# Mutating a minibinder against UPF0102 protein A2927_01470

The target was UPF0102 protein A2927_01470, from the Patescibacteria group.

Target sequence: MSYKQEIGNLGEKLAQKFLISKGYRVLETNFKIRGGEVDLVCRKGKLLVFAEVKTRTNQNFGYPEESFDFKKRQRFQKAVLRYLLRSRYQSPWQVDLISIEIDKIAKKAKLRHYQAVEL

Starting binder sequence: DDDIPYLRIMRLDGRPRILVRAGDRARLFEADTEDEYADKLSDAEAYARDLVDEGGPFRFEIDLDLSGVDPDDDDDLDRLFRRVFRALRDARRR

Co-folded model of the target and the binder:
Amino acid sequence: MSYKQEIGNLGEKLAQKFLISKGYRVLETNFKIRGGEVDLVCRKGKLLVFAEVKTRTNQNFGYPEESFDFKKRQRFQKAVLRYLLRSRYQSPWQVDLISIEIDKIAKKAKLRHYQAVEL
Amino acid sequence: DDDIPYLRIMRLDGRPRILVRAGDRARLFEADTEDEYADKLSDAEAYARDLVDEGGPFRFEIDLDLSGVDPDDDDDLDRLFRRVFRALRDARRR
């Protein structure tokens, strides 16, 4: 397994466990449609949450940008719309970003959960 | 990012602290025992909720210690977050 795959896998596991520990119910992971994808679909009470998980090492960087790029934003929006139509969901929903910076040498991570991010 | 209200769980001089910041407002919650920490985190979350518009953006931030954590062991991962959120105590049930 490559270094990038190991980091990505850890980030996804951390994000899921974090959300569950905060009372979210994870409904789907890696929800994919033609031309779109969402990393996590979850709920907290009546609120439906679509979350993107961003994982990186902090070896050579300060804090990275926490926004979607244009192409990924369009794919994300498409998948969100498709999920809403499929589920016939009528309650409030929002988009979240979970940014995880991992320092494997120091055995530390910094997790940031951005709630209600605008697309 | 500094414009988004946030709650950060951190250590200051080796002691757990909770910082809530919104705009030019900032409040630090301090505790010396685990029971006090649980109460202070509950207070910090309530304070943060009062500062955030309904449905507005908010950031939650924590530093995690991965020492001794096997990423393929679900019990290790659960314990990692249980240590962070065990300090909350389920005050909402009381």

All structures and binding effects described here were predicted by computation, and none was measured.

## The fourth strand and its surroundings

The first variant, Leu64→Phe, scored below the starting binder. Leu64, in the binder's fourth strand, lay against target Ala109 and shared a backbone hydrogen bond with it. Phenylalanine kept both contacts and also reached target Leu111, while binder Ile4 met target Tyr114. However, binder Glu61 and Asp63 lost their salt bridges to target Lys110. The larger ring may have shifted the strand enough to separate those charges.

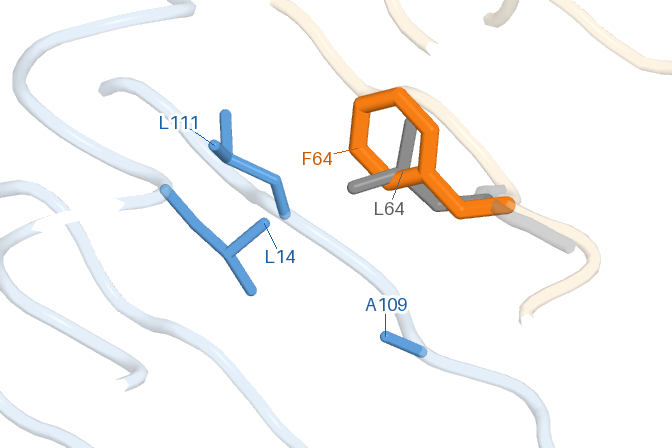
Leu64→Phe beside target Leu14, Ala109 and Leu111, with the old side chain in gray, the new one in orange and target residues in blue. The close-ups each come from a single predicted structure, whose polar contacts are dashed; only those that persist from model to model count as bonds in the text.

Asp43→Glu, in the binder's first helix, left predicted binding about the same. Neither acid made a lasting contact with the target, so the extra methylene had little to act on. The starting binder remained the parent sequence, the one on which new variants were built.

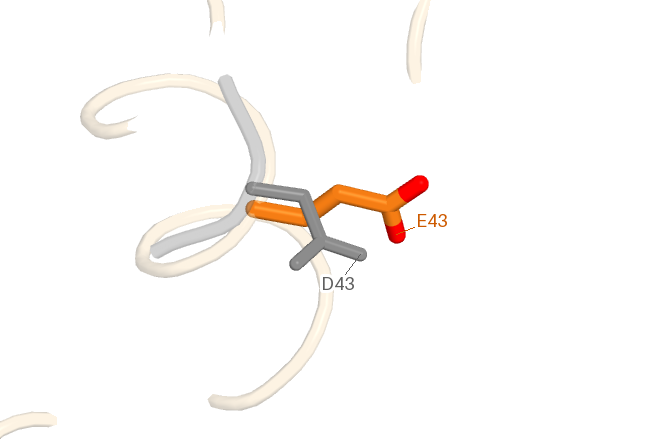
Asp43→Glu, with no target residue near enough to be drawn.

With Asp63→Glu + Phe85→Trp, the modelled interaction got weaker. The longer acid only grazed target Lys110 where aspartate had formed a salt bridge, and binder Glu61 lost its bridge to that lysine too. Phe85, in a binder loop, had rested on target Phe18, Ser21 and Lys22, whereas the bulkier tryptophan found no stable partner. A new salt bridge from binder Glu45 to target Lys22 evidently did not compensate. Either mutation could have been responsible.

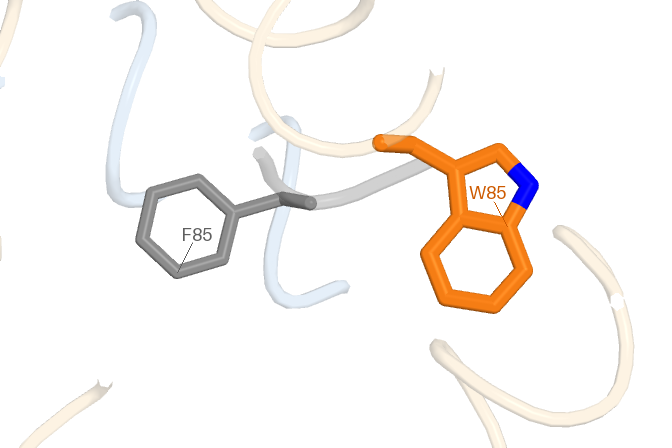
Phe85→Trp, with the old binder superposed on the new pose and no target residue close enough to show.

Pro57→Glu + Glu61→Lys made predicted binding much weaker. Pro57, in the loop before the fourth strand, had only brushed target Gln115 and Ala116, but Glu61 had formed salt bridges with target Lys110 and Arg112. The variant could not be placed reliably on the target. A lysine between two positive side chains would turn attraction into repulsion, a likely explanation, although this variant did not separate the two mutations.

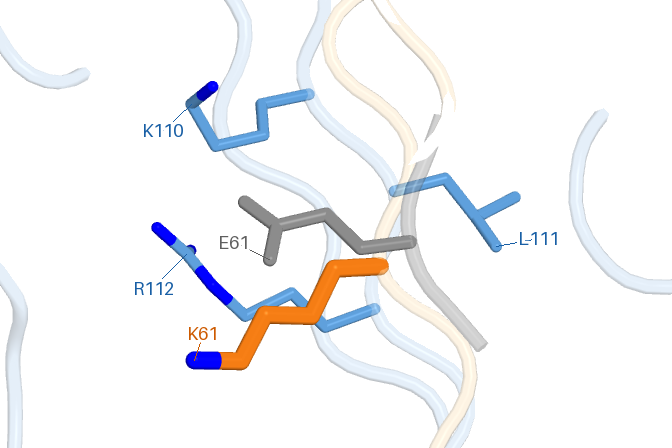
Glu61→Lys superposed on the parent's pose, with target Lys110, Leu111 and Arg112.

Gly56→Ala made predicted binding stronger. Before and after, this binder loop residue had only glancing contact with target Gln115 and Ala116, so the contacts did not explain the gain. Alanine allows fewer backbone conformations than glycine and may have steadied the entry to the strand. This variant became the parent sequence.

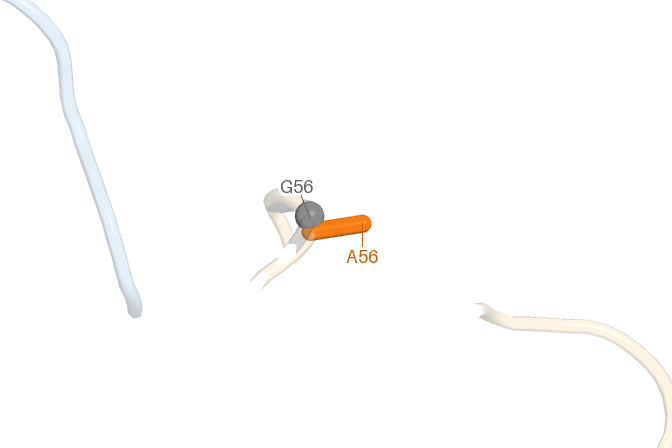
Gly56→Ala, with no target residue within drawing range.

## The second helix and the strand pairing

Asp78→Thr scored about level with the parent sequence. Aspartate, in the binder's second helix, had leaned on target Lys17 and formed a salt bridge with it, while neutral threonine hardly reached it. That bridge appeared dispensable, perhaps because charges near the surface are also well accommodated by water.

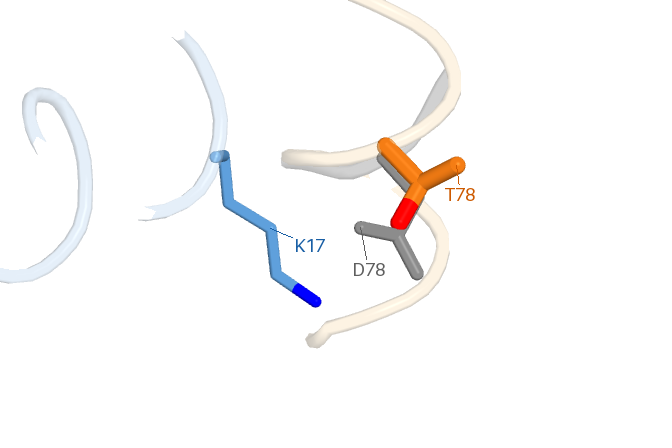
Asp78→Thr next to target Lys17.

The modelled interaction got far weaker with Leu77→Asp + Phe85→Ala. Leu77, also in the second helix, had lain against target Lys13 and Lys17, and Phe85 had covered the patch around target Phe18. No dependable binding arrangement emerged for the variant. An acid beside two lysines might look attractive, but lysine has a long hydrocarbon stem that suits a leucine neighbor. Both mutations removed nonpolar surface, which probably outweighed any charge benefit.

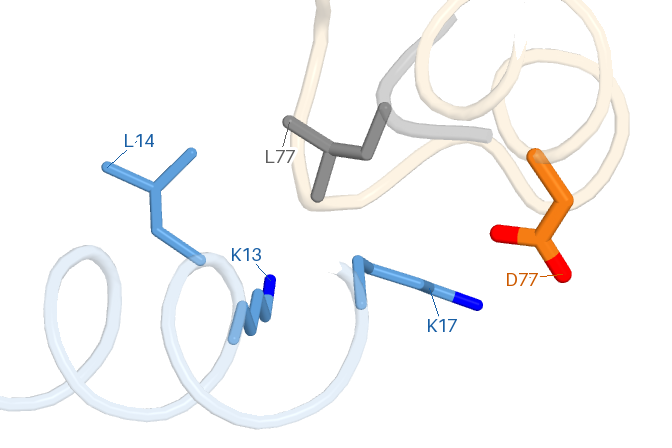
Leu77→Asp overlaid on the parent's pose, with target Lys13, Leu14 and Lys17.

Phe58→Gln scored far below the parent sequence. At the start of the fourth strand, Phe58 had both pressed against target Gln115 and hydrogen-bonded to it, backbone to backbone. After the mutation, the binder's position on the target was uncertain. Glutamine can make the same backbone bond, so the loss pointed to the ring, which may have supported the strand pairing or the binder's own fold.

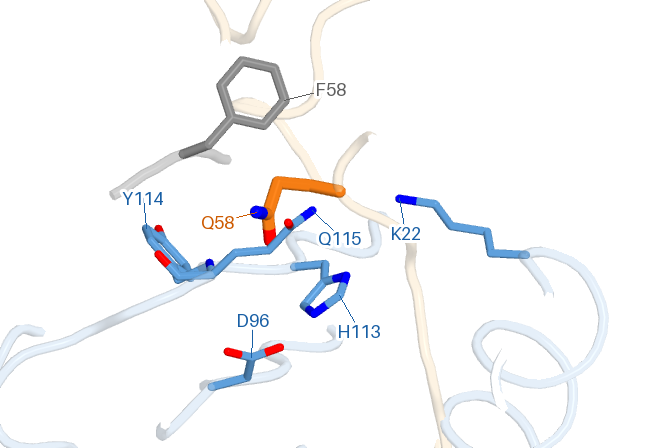
Phe58→Gln placed on the parent's pose, near target Lys22, His113, Tyr114 and Gln115.

For Leu64→His + Phe81→Tyr, predicted binding was much weaker. Leu64 had paired with target Ala109, and Phe81, on the second helix, had nestled among target Leu14, Lys17, Phe18 and Ser21. The variant gave no trustworthy model of the complex. Both mutations put polar groups into largely nonpolar contacts, which is costly without hydrogen-bond partners, but their shares of the loss could not be separated.

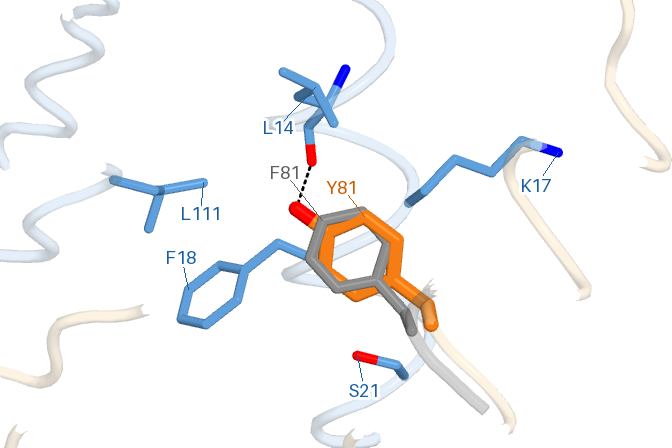
Phe81→Tyr among target Leu14, Lys17, Phe18, Ser21 and Leu111.

Leu64→Lys also weakened the modelled interaction greatly. Leucine's fit against target Ala109 gave way to a complex with no well-defined arrangement. Lysine brought a charge to a nonpolar contact, on a target strand already carrying Lys108 and Lys110, so both burial of the charge and repulsion were plausible costs. Together with the phenylalanine variant, this suggested that the site preferred a medium-sized aliphatic side chain.

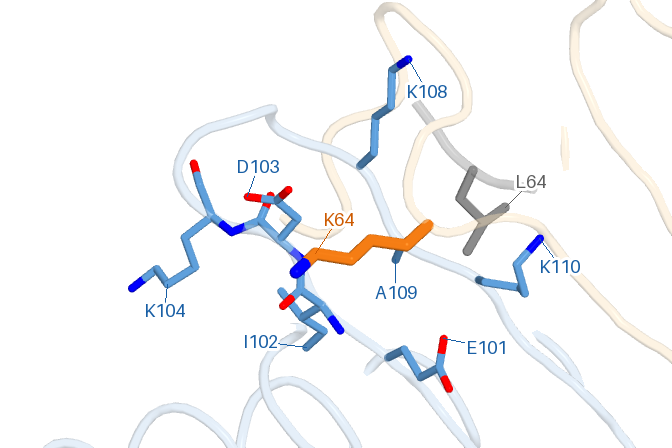
Leu64→Lys superposed on the parent's pose, with target residues including Lys108, Ala109 and Lys110.

Gly55→Asn + Asp78→Glu scored below the parent sequence. Binder loop position 55 stayed on the fringe of target Ala116. Glu78 still touched target Lys17 but made no salt bridge, and binder Phe81 gained a contact with target Leu111. Since threonine had given up the same bridge without penalty, its loss was an unconvincing explanation. Replacing the flexible glycine or lengthening the acid could have mattered, and the contacts did not settle which.

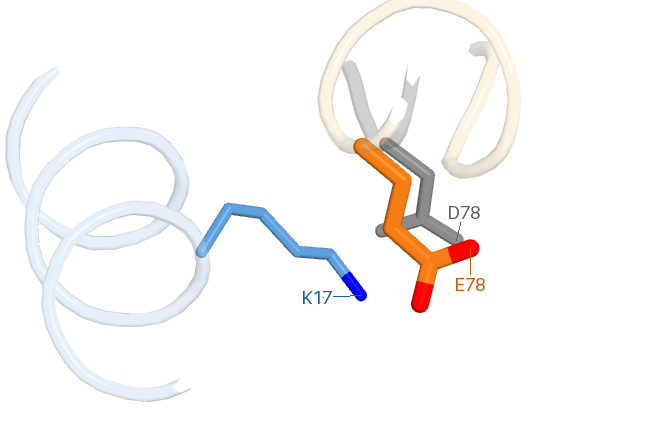
Asp78→Glu alongside target Lys17.

Predicted binding was far weaker with Leu77→Asp + Phe85→Thr. The parent's side chains had covered target Lys13 and Lys17 on one side and target Phe18, Ser21 and Lys22 on the other, and the variant had no reliable placement. This echoed the earlier pair with alanine at 85. Because both carried Asp77, neither showed whether a small residue at 85 could be tolerated alone.

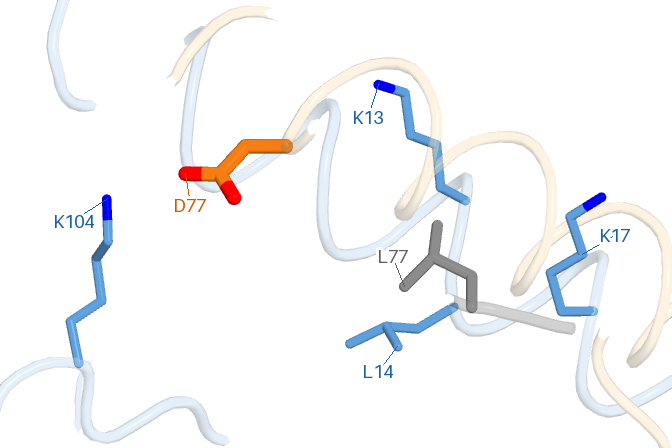
Leu77→Asp set on the parent's pose, with target Lys13, Leu14, Lys17 and Lys104.

## The flanking loops and the patch around target Phe18

Pro57→Glu, this time alone, made the modelled interaction weaker. Where proline had skimmed target Gln115 and Ala116, glutamate settled against target Val117, but binder Glu61 lost its salt bridge to target Lys110. Proline's rigidity may have helped align the strand that followed. The drop was smaller than for the earlier pair, suggesting that Glu61→Lys had done harm of its own, although the parent sequences differed.

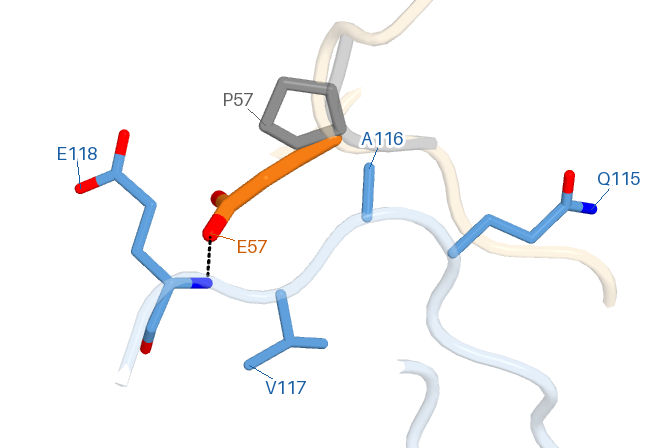
Pro57→Glu near target Gln115, Ala116, Val117 and Glu118.

With Phe85→Leu, predicted binding was stronger. Leucine kept the contacts with target Phe18 and Ser21, though not Lys22, and the side chain of binder Ile62 switched from target Leu111 to Phe18. A smaller but still hydrophobic residue may have let the surfaces fit better around that ring, consistent with tryptophan's loss of contact there. The parent sequence now carried Ala56 and Leu85.

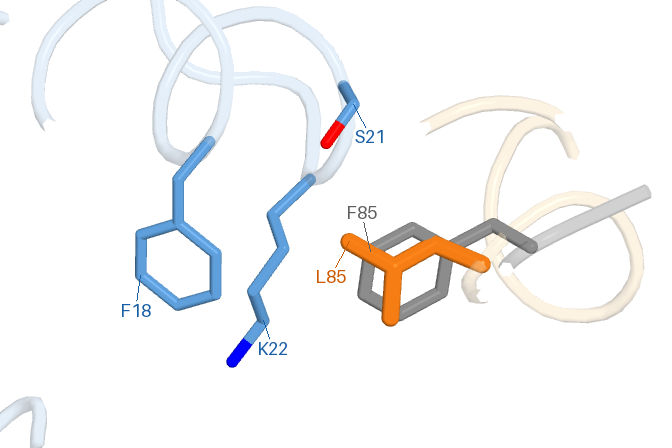
Phe85→Leu facing target Phe18, Ser21 and Lys22.

Phe81→Met scored below this new parent sequence. Methionine reached the same target residues, Leu14, Lys17 and Phe18, and binder Leu77 even added a contact with target Leu10. The contacts alone therefore did not account for the result. A flat, rigid ring probably filled the site better than a flexible chain.

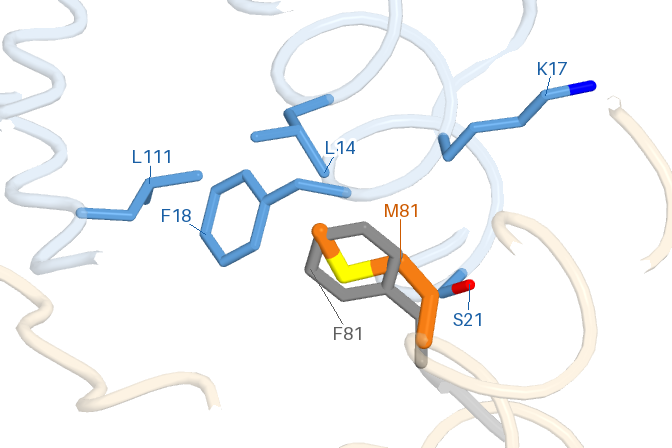
Phe81→Met with target Leu14, Lys17, Phe18, Ser21 and Leu111.

Arg92→Lys left the modelled interaction essentially unchanged. This loop position near the binder's C-terminus kept its positive charge, and neither side chain engaged the target consistently. The mutation was not carried forward.

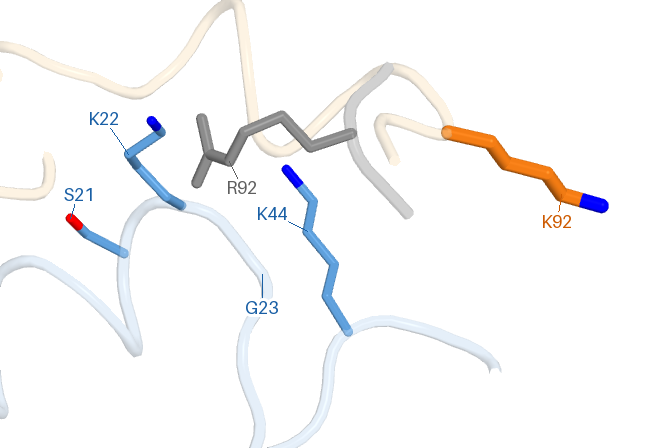
Arg92→Lys with target Ser21, Lys22, Gly23 and Lys44.

Ser67→Thr + Arg86→Pro scored above the parent sequence, and both mutations were kept. Binder loop residue 67 remained in marginal contact with target Lys107, and residue 86, in the third helix, had no persistent target contact in either form. Elsewhere, binder Asp74 exchanged a packing contact with target Lys17 for a salt bridge, and binder Asp78 stopped leaning on that lysine. Threonine and proline both restrict the backbone, so an indirect effect on the binder's shape was plausible, but neither could be credited alone.

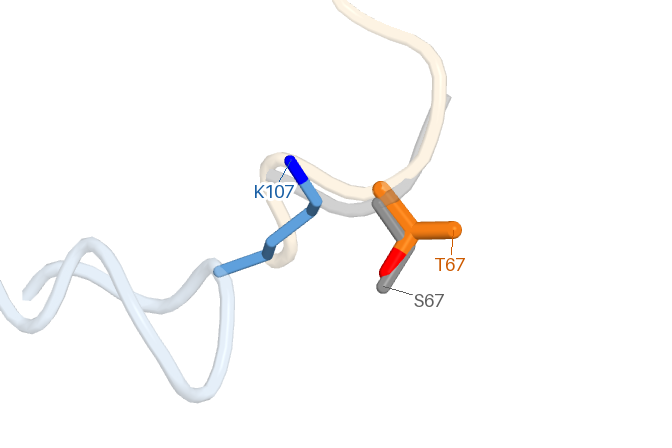
Ser67→Thr beside target Lys107.

## The interface as a whole

The best design combined Gly56→Ala + Ser67→Thr + Phe85→Leu + Arg86→Pro. Its predicted binding was far stronger than the starting binder's, and its interface was modelled with confidence.

Final binder sequence: DDDIPYLRIMRLDGRPRILVRAGDRARLFEADTEDEYADKLSDAEAYARDLVDEGAPFRFEIDLDLTGVDPDDDDDLDRLFRRVLPALRDARRR

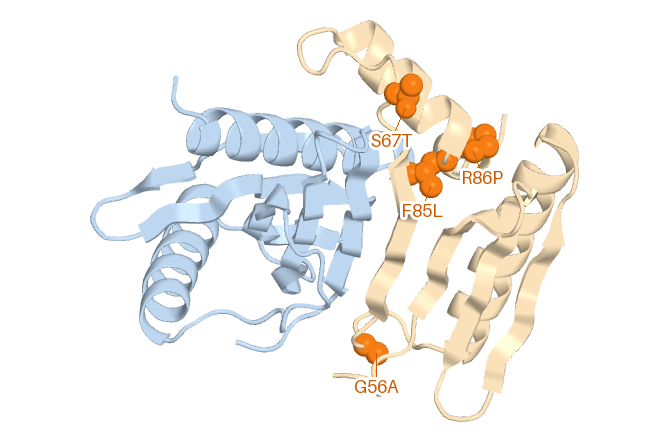
The whole final complex, with the target in pale blue, the binder in pale orange and side chains that differ from the start as orange spheres.

The predictions favored a binder that paired edge to edge with the target's strand, using backbone hydrogen bonds from binder Phe58, Phe60, Ile62, Leu64 and Leu66 to target Gln115, His113, Leu111, Ala109 and Lys107, respectively. Along this edge they favored an aromatic ring at binder position 58, leucine at 64, and the acids Glu61 and Asp63 opposite the positive patch of target Lys110 and Arg112. Ala56 and Pro57 suited the loop leading into it.

Against the target's helix, the preferred binder side chains were hydrophobic: leucine at 77, phenylalanine over methionine at 81, and leucine over phenylalanine at 85. Binder Asp72 paired with target Lys13, and binder Asp74 and Asp78 with target Lys17, although the Asp78 bridge appeared optional.

Single mutations argued against glutamine at 58, lysine or phenylalanine at 64, and glutamate at 57. With less certainty, because they came in pairs, the predictions also disfavored a positive charge at 61, an acid at 77, polar rings at 64 and 81, and very large or small side chains at 85.